# Nanobody design against an EAL domain-containing protein

The target is an EAL domain-containing protein from Pseudomonadota.

Target sequence: MSMAFQPIVDNAKHQIYAYEALVRGPKEEPAGFILNQINDRNRYFFDQAARVTAIRLAAELGLSSSDCQTMLSINFMPNAIYNPKTCIRATIEAAKLYHFDLNRLIFEVAEAEKIVDRNHLMNIIDVYRYHGFTIAL

Starting nanobody, numbered sequentially along the chain: QVQLVESGGGLVQAGGSLRLSCAASGSTDSIFMMGWYRQAPGKQRELVAAILWNGDTLYADSVKGRFTLSRDNAKNTVYLQMNSLKPEDTAVYYCNVIGEDDYWGQGTQVTVSS

Folding the sequences together gives this model.
């Protein structure tokens, strides 16, 4: 698994506001190469792996620098999450190891996700915001 | 449920080496991440090294180049090879496994004398 980083530009300020992490295969294959391997038994684990990989690779590219204010946007699948507190543990550890400020992370609900349980989604949002993460819907 | 068995701690002189092991059993199909944390007296527990289900490894900066984490998938066992040990590496080392839930070992004392 690897990542491609796509800039998100603030047109009013002519500045890069964030980079979106887009999943790729280990040899930079398109997202479909990875997504075709996802099933109900491994969906949770692929969601978690994408987060950690995005943070690690962004840090290797220099995005974790304390001088950098650019956000990192990570797509996630709310329907794959059983316990939000356990779920974000690996994300928090990766951020600590690479000195990535938690308040610079945006978690974006994947566009294809059909939200089945709105109360569960609100609980996920509350837990993530408590830990300093931003949620984008 | 996941059960963890840790081994390999002890007393060693500075510059020495130790190898920790942690074997996971039970409902191991859901294991996402395995690794080691450590806690020195009066300090917060900190991640030392972790290995993901795909084999990717994470290391704390303080141990990079000195510690190596490896996994035997057939045994669901992780090994932490600790080389060039320093007195500041003295701590209780805990195996941690993350799957659908969070599992911790009992802790293994590592003491590095100068």
């Amino acid at each position: 698994m690897s990542m491609a980083f796509q800039p998100i530009v603030d047109n009013a300020k002519h500045q890069i506001y964030a980079y979106e992490a887009l999943v790729r295969g280990p040899k930079e294959e398109p997202a479909g190469f990875i997504l075709n391997q996802i099933n109900d038994r491994n969906r949770y684990f692929f969601d978690q792996a994408a987060r950690v990989t995005a943070i690690r690779l962004a840090a290797e590219l220099g995005l974790s620098s304390s001088d950098c204010q650019t956000m990192l946007s990570i797509n996630f699948m709310p329907n794959a999450i059983y316990n939000p507190k356990t779920c974000i543990r690996a994300t928090i550890e990766a951020a600590k190891l690479y000195h990535f400020d938690l308040n610079r992370l945006i978690f974006e609900v994947a566009e294809a996700e059909k939200i089945v349980d709105r109360n569960h989604l609100m609980n996920i949002i509350d837990v993530y915001r408590y830990h300093g993460f931003t949620i984008a819907l | 449920q996941v059960q963890l068995v840790e081994s390999g701690g002890g007393l060693v002189q500075a510059g020495g080496s130790l190898r920790l092991s942690c074997a996971a059993s039970g409902s191991t199909d859901s294991i996402f991440m395995m690794g080691w944390y450590r806690q020195a007296p009066g300090k917060q527990r900190e991640l030392v090294a972790a290995i993901l289900w795909n084999g990717d490894t994470l290391y704390a900066d303080s141990v990079k180049g000195r510690f190596t984490l490896s996994r035997d998938n057939a045994k669901n066992t992780v090994y932490l090879q600790m080389n060039s040990l320093k007195p500041e590496d003295t701590a209780v080392y805990y195996c941690n496994v993350i799957g659908e839930d969070d599992y911790w070992g009992q802790g293994t004392q590592v003491t590095v004398s100068s």

All structures and outcomes here are computed predictions, and none has been checked by experiment.

## The framework and CDR2

Problem: The starting design is the first baseline, the best design so far. Is p.Asn96Asp predicted to strengthen or weaken its binding?

Solution: Neither; predicted binding stays about the same, and the baseline is kept. Framework Asn96 only grazes target Arg89, whereas aspartate forms a salt bridge with it. The charges match, but the new pair brings no evident benefit.

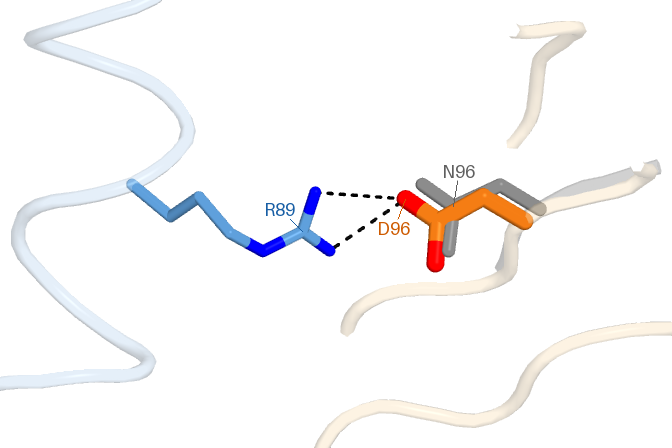
The p.Asn96Asp replacement beside target Arg89, with the old side chain gray, the new one orange and the target residue blue. Each close-up shows one of several predicted models, with close polar atoms joined by dashes; the description keeps to bonds found in a majority of the models.

Problem: Predicted gain, loss or no change from p.Asp56Ile/p.Leu58Tyr/p.Asp101Glu?

Solution: A large loss, so the baseline stays. In its CDR2, Asp56 forms a salt bridge with target Arg56, and Leu58 lies against target Val52, Leu97 and Tyr98. In CDR3, Asp101 just brushes target Thr86. The mutant cannot be placed reliably on the target, and no single replacement can be blamed.

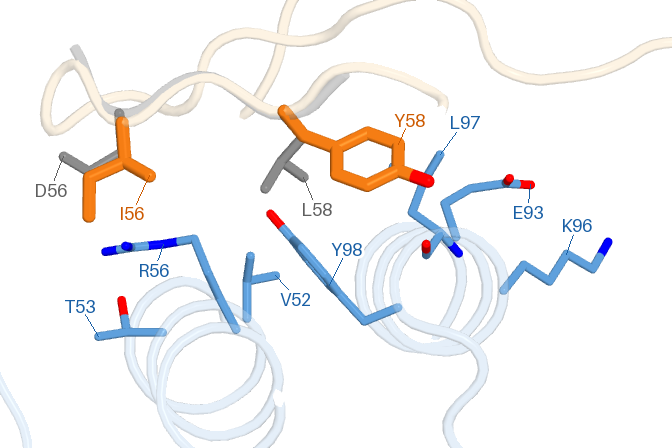
The p.Leu58Tyr/p.Asp56Ile replacements, laid onto the earlier pose, near target residues including Val52, Arg56, Leu97 and Tyr98.

## CDR1 and target Tyr44 and Phe45

Problem: The claim is that p.Phe32Gln and the baseline are predicted to bind about equally. True or false?

Solution: False; the mutant is predicted to bind better and becomes the baseline. Binder Phe32 rests against target Phe45, Gln48 and Ala49. Glutamine keeps the first two contacts and hydrogen bonds to the Phe45 backbone, which a phenyl ring cannot do.

Elsewhere, binder Met33 meets target Glu93, and binder Asn54 and Asp56 gain hydrogen bonds to target Tyr98. Binder Tyr37 and Leu47 leave target Glu93 and Leu97, respectively, and binder Asp56 loses its salt bridge. The benefit may come partly from this wider rearrangement.

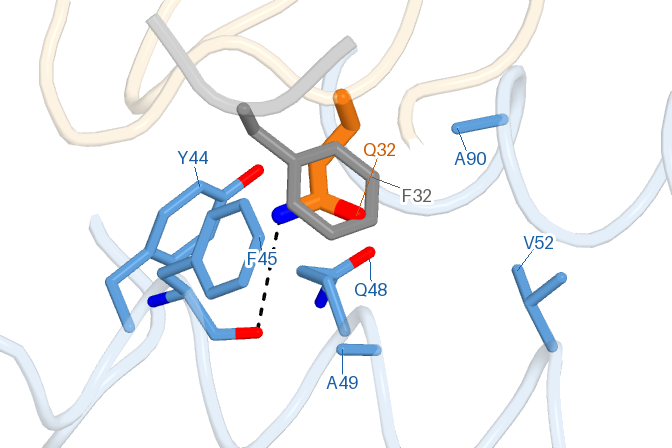
The p.Phe32Gln replacement among target Tyr44, Phe45, Gln48, Ala49, Val52 and Ala90.

Problem: What, in brief, is the predicted binding consequence of p.Ser30Asp?

Solution: Essentially unaltered binding, and the baseline stays. Serine and aspartate at this CDR1 position both lean on target Tyr44, and the added charge finds no partner.

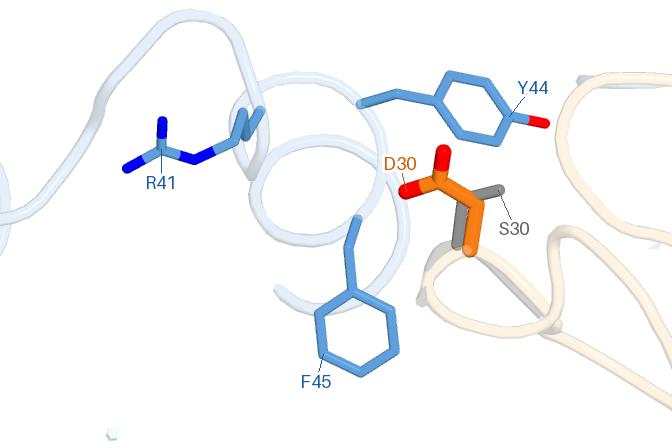
The p.Ser30Asp replacement near target Arg41, Tyr44 and Phe45.

## CDR2 and CDR3 along the target helices

Problem: Is p.Thr57Ile predicted to strengthen or weaken binding?

Solution: Neither; predicted binding is about the same, so threonine stays. Either side chain at this CDR2 position scarcely reaches target Leu97, which probably leaves the extra hydrophobic surface with little to cover.

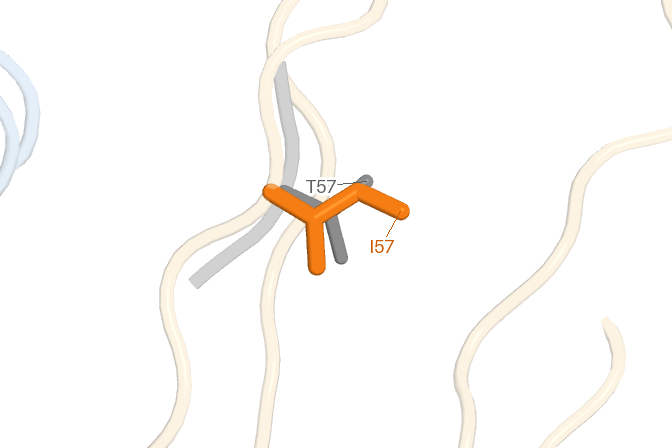
The p.Thr57Ile replacement, with no target residue close enough to draw.

Problem: Is a gain, a loss or no change expected from p.Ile98Phe?

Solution: A large predicted loss, and isoleucine stays. Ile98 in CDR3 sits against target Arg89, while the mutant has no dependable bound arrangement. A rigid aromatic ring may be too bulky for this space.

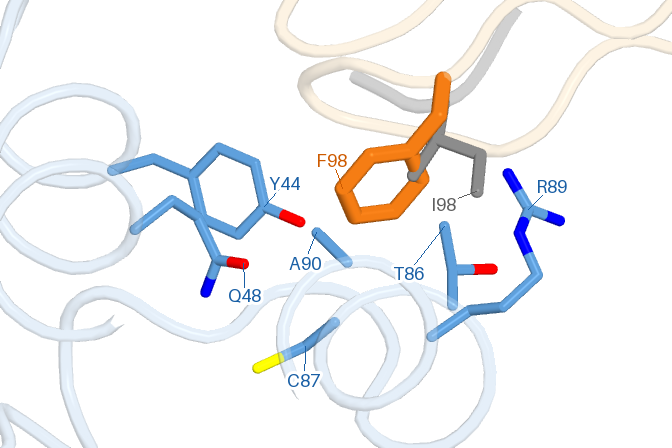
The p.Ile98Phe replacement among target residues including Tyr44, Thr86, Arg89 and Ala90.

Problem: The p.Leu58Ile mutant and the baseline have about equal modelled binding. True or false?

Solution: False; the mutant is predicted to bind better and is the new baseline. Leu58 in CDR2 now contacts only target Leu97, and isoleucine reaches target Glu93 as well. The two side chains are the same size, so branching nearer the backbone seems to fit this helix better.

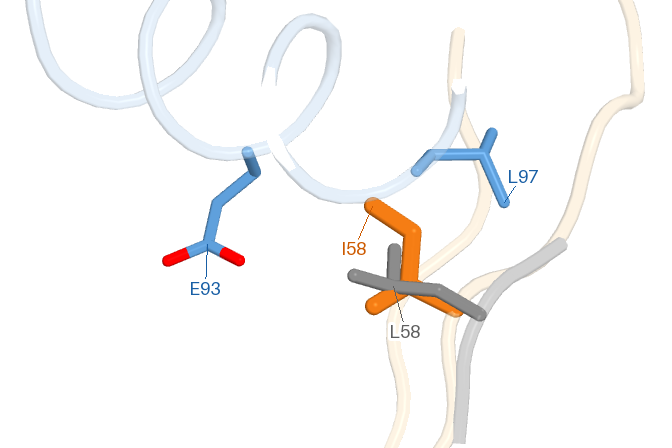
The p.Leu58Ile replacement beside target Glu93 and Leu97.

Problem: How would you summarise the predicted effect of p.Trp53Phe/p.Gly99Ala/p.Asp102Glu?

Solution: Enhanced predicted binding, and all three replacements join the baseline. In CDR2, the smaller Phe53 keeps tryptophan's contacts with target Phe45 and Ala49 and adds target Val52, all hydrophobic partners. In CDR3, Ala99 preserves glycine's backbone hydrogen bond to target Tyr44. Binder Glu102 retains the salt bridge to target Arg89 but gives up aspartate's contact with target Thr86, and binder Asn96 loses a hydrogen bond to that arginine. The ring's fit may help, but no mutant isolates it.

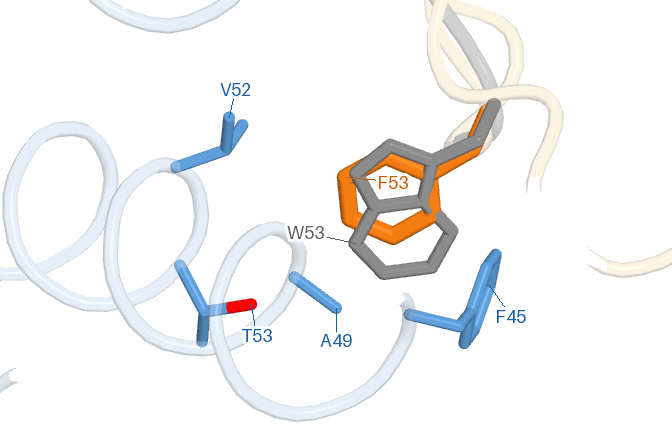
The p.Trp53Phe replacement near target Phe45, Ala49, Val52 and Thr53.

## CDR1 and CDR2 around target Ala90 and Glu93

Problem: Is p.Gln32Phe/p.Met33Trp/p.Asp56Val predicted to strengthen or weaken binding?

Solution: It is predicted to weaken it greatly, and the baseline stands. In CDR1, Phe32 adds target Tyr44 to glutamine's contacts, and Trp33 meets target Ala90 and Glu93 as methionine does. In CDR2, Asp56 lies against target Leu97 and Tyr98 and hydrogen bonds to the latter, whereas valine merely skims target Thr53 and Arg56. The whole binder shifts, and its Asn54 also loses its bond to target Tyr98. Any of the three replacements could contribute.

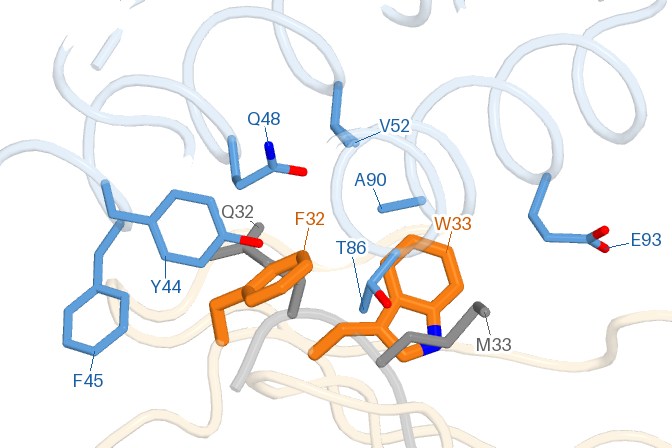
The p.Gln32Phe/p.Met33Trp replacements among target residues including Tyr44, Phe45, Gln48, Ala90 and Glu93.

Problem: Predicted gain, loss or no change from p.Met33Trp alone?

Solution: A large loss, so methionine stays. Binder Met33 fits against target Ala90 and Glu93, but with tryptophan no reliable complex emerges. The site probably accommodates a slim, flexible chain more easily than a broad double ring.

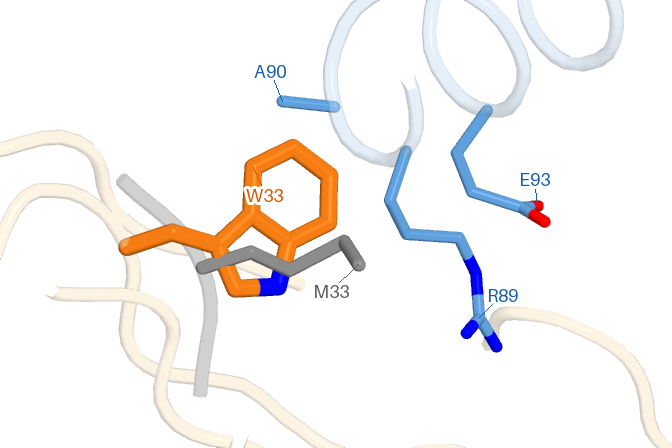
The p.Met33Trp replacement beside target Arg89, Ala90 and Glu93.

Problem: On its own, p.Gln32Phe leaves predicted binding about equal to the baseline's. True or false?

Solution: False; the mutant is predicted to bind worse, and glutamine stays. Phenylalanine keeps target Phe45 and Gln48 and adds target Ala49, Val52 and Ala90. However, binder Leu52 loses target Ala94, and binder Ile98 loses target Thr86. The ring may win its contacts at the expense of the other loops.

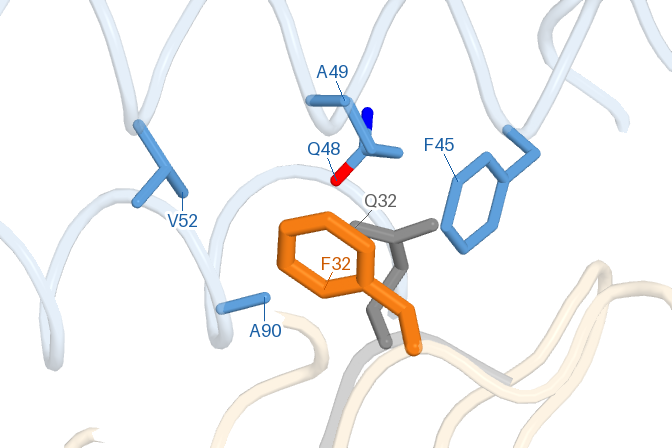
The p.Gln32Phe replacement among target Phe45, Gln48, Ala49, Val52 and Ala90.

Problem: In short, what does p.Ile58Lys do to predicted binding?

Solution: It reduces it, so isoleucine stays. Lysine keeps the contact with target Leu97 but loses target Glu93, forming no salt bridge despite their opposite charges. Binder Leu52 gains target Leu97 and Tyr98, while binder Met33 leaves target Ala90. Compact hydrophobic shape seems to matter more here than charge.

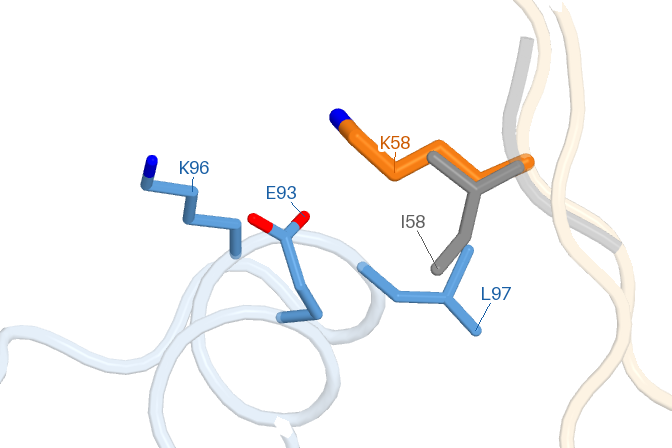
The p.Ile58Lys replacement near target Glu93, Lys96 and Leu97.

Problem: Is p.Gln32Phe/p.Met33Trp/p.Asn54Leu expected to strengthen or weaken binding?

Solution: It is expected to weaken it sharply, and the baseline holds. Binder Phe32 adds target Tyr44, while binder Trp33 keeps target Ala90 but loses Glu93. In CDR2, Leu54 trades asparagine's hydrogen bond to target Tyr98 for contact with target Phe46. The binder shifts, and its Asp56 also loses its bond to that tyrosine. Both CDR1 replacements are harmful alone, so this mutant cannot reveal leucine's share.

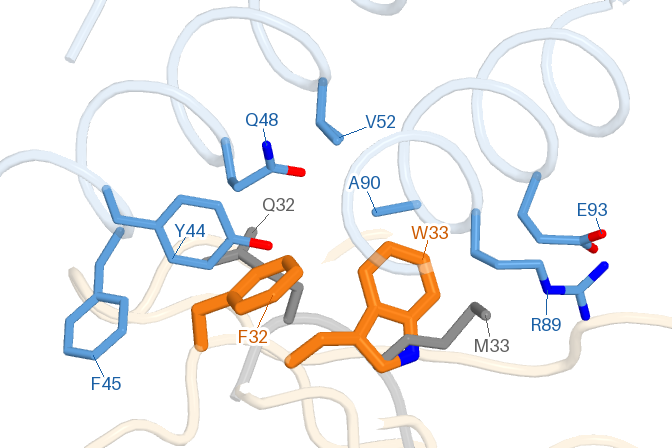
The p.Gln32Phe/p.Met33Trp replacements near target residues including Tyr44, Phe45, Gln48, Arg89 and Ala90.

## Polar contacts across the binder's loops

Problem: Gain, loss or no change in computed binding from p.Asp101Ser?

Solution: A loss, and aspartate stays. Asp101 in CDR3 now rests against target Tyr82 and hydrogen bonds to target Asn83 and Thr86. Serine hardly reaches Thr86, probably being too short to stand in for the carboxylate. A new salt bridge between binder Asp29 and target Arg41 does not make up the difference.

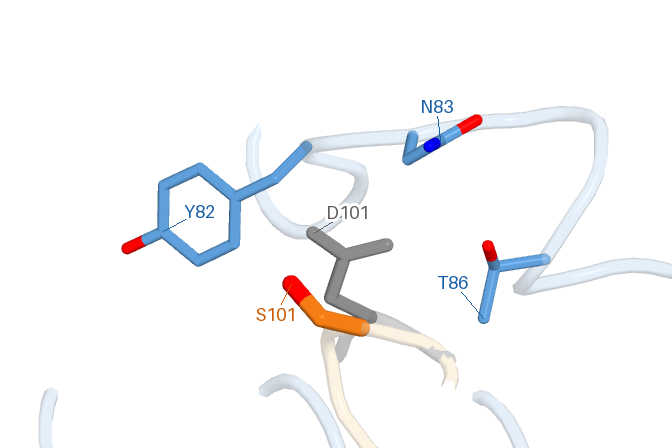
The p.Asp101Ser replacement beside target Tyr82, Asn83 and Thr86.

Problem: The claim is that p.Asn54Leu roughly matches the baseline in predicted binding. True or false?

Solution: False; the mutant is predicted to bind far worse and is set aside. Leucine cannot make asparagine's hydrogen bond to target Tyr98 and only brushes target Val52, Thr53 and Arg56. Binder Gln32 also loses target Phe45, and binder Met33 loses target Ala90, suggesting that the bond helps seat CDR1 too.

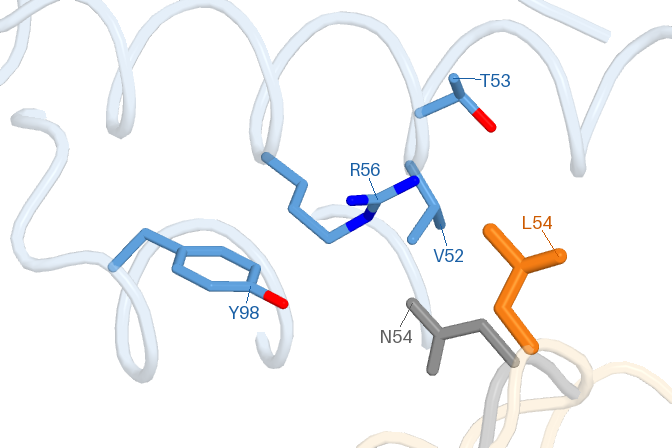
The p.Asn54Leu replacement among target Val52, Thr53, Arg56 and Tyr98.

Problem: How would you sum up the predicted consequence of p.Asp29Asn/p.Ser30Tyr/p.Ile58Phe?

Solution: Greatly reduced predicted binding, leaving the baseline in place. In CDR1, Asp29 grazes target Phe45, whereas asparagine has no stable partner. Binder Tyr30 exchanges serine's contact with target Tyr44 for target Arg41, Asn42 and Phe45, hydrogen bonding to the arginine's backbone. In CDR2, Phe58 keeps target Leu97 but swaps Glu93 for Tyr98.

Although other contacts form, binder Met33, Leu52 and Ile98 lose target Ala90, Ala94 and Thr86, respectively. The larger rings may unsettle the fit along that helix, but their separate effects are unknown.

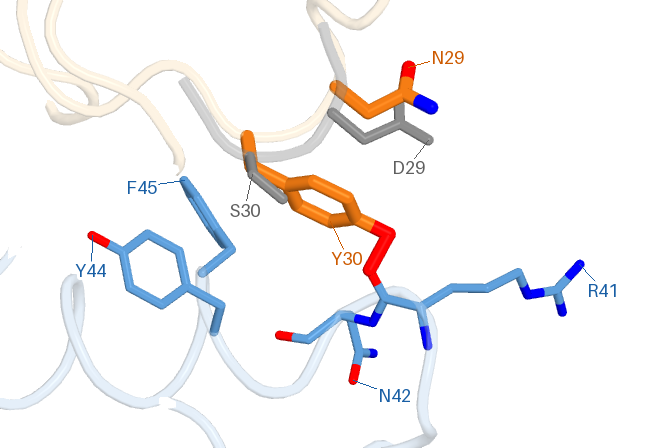
The p.Ser30Tyr/p.Asp29Asn replacements near target Arg41, Asn42, Tyr44 and Phe45.

Problem: Is p.Asp56Val alone predicted to strengthen or weaken binding?

Solution: It is predicted to weaken it greatly, so aspartate stays. Binder Asp56 contacts target Leu97 and hydrogen bonds to target Tyr98, while the mutant's placement is uncertain. Valine's side chain cannot accept a hydrogen bond, a plausible reason for the loss.

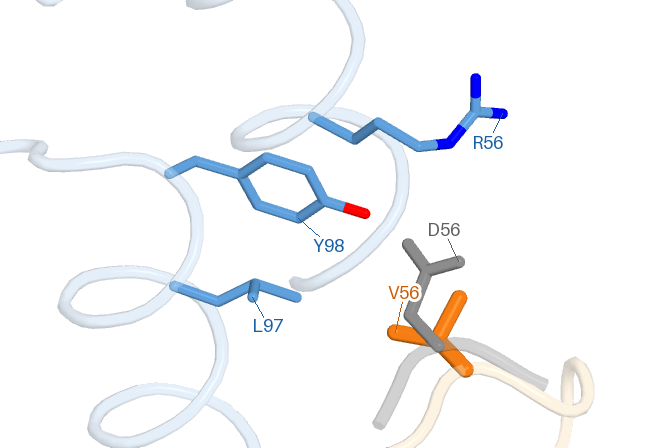
The p.Asp56Val replacement beside target Arg56, Leu97 and Tyr98.

Problem: Predicted gain, loss or no change from p.Met33Lys/p.Asp56Ile/p.Glu100Trp?

Solution: A large loss, and the baseline is kept. The mutant puts a charge where binder Met33 meets target Ala90 and Glu93, removes the carboxylate that bonds to target Tyr98, and enlarges the CDR3 residue lying against target Tyr44. No trustworthy bound structure results. The loss is consistent with that from p.Asp56Val, but the three effects cannot be separated.

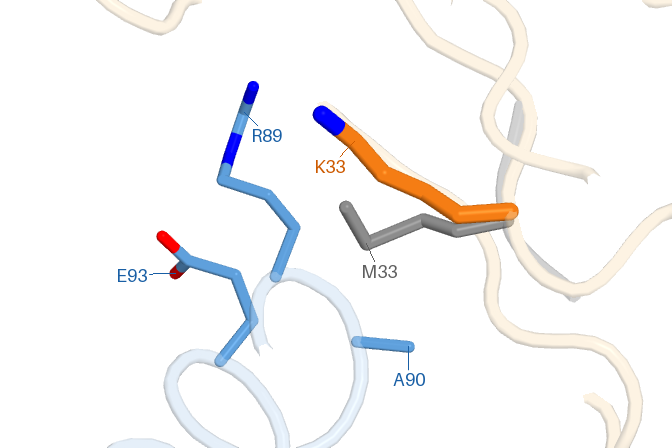
The p.Met33Lys replacement, laid onto the earlier pose, near target Arg89, Ala90 and Glu93.

## The whole interface

The best design carries p.Phe32Gln/p.Trp53Phe/p.Leu58Ile/p.Gly99Ala/p.Asp102Glu. It is predicted to bind far better than the starting nanobody, and its interface is modelled with confidence.

Final sequence: QVQLVESGGGLVQAGGSLRLSCAASGSTDSIQMMGWYRQAPGKQRELVAAILFNGDTIYADSVKGRFTLSRDNAKNTVYLQMNSLKPEDTAVYYCNVIAEDEYWGQGTQVTVSS

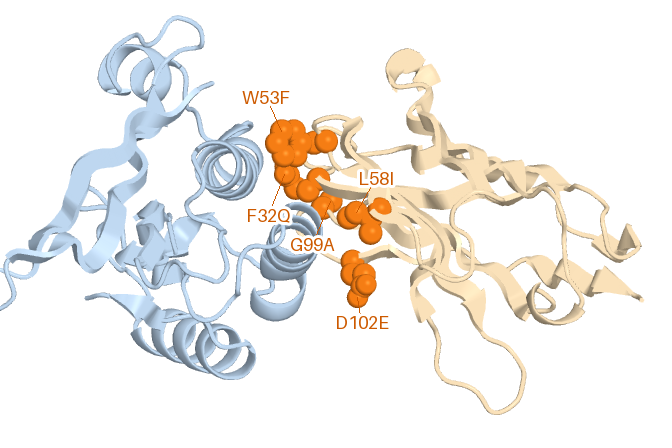
The final complex, with the target pale blue, the binder pale orange and the side chains that differ from the start as orange spheres.

The predictions favor moderately sized hydrophobic side chains against the target's helices. Binder Met33 covers target Ala90 and Glu93, binder Ile58 covers target Glu93 and Leu97, and binder Ile98 covers target Thr86 and Arg89. Binder Phe53 fits target Phe45, Ala49 and Val52, although it is tested only in combination.

They also favor specific polar groups on the binder: glutamine over phenylalanine at 32, Asn54 and Asp56 to hydrogen bond with target Tyr98, and Asp101 to bond with target Asn83 and Thr86. Either acidic residue at binder position 102 pairs with target Arg89.

In the binder, the predictions argue against aromatic bulk at 32, 33 and 98, hydrophobic replacements at 54 and 56, lysine at 58 and serine at 101. Extra contacts at one position are no guarantee of a gain, so judge each replacement by what the rest of the interface keeps.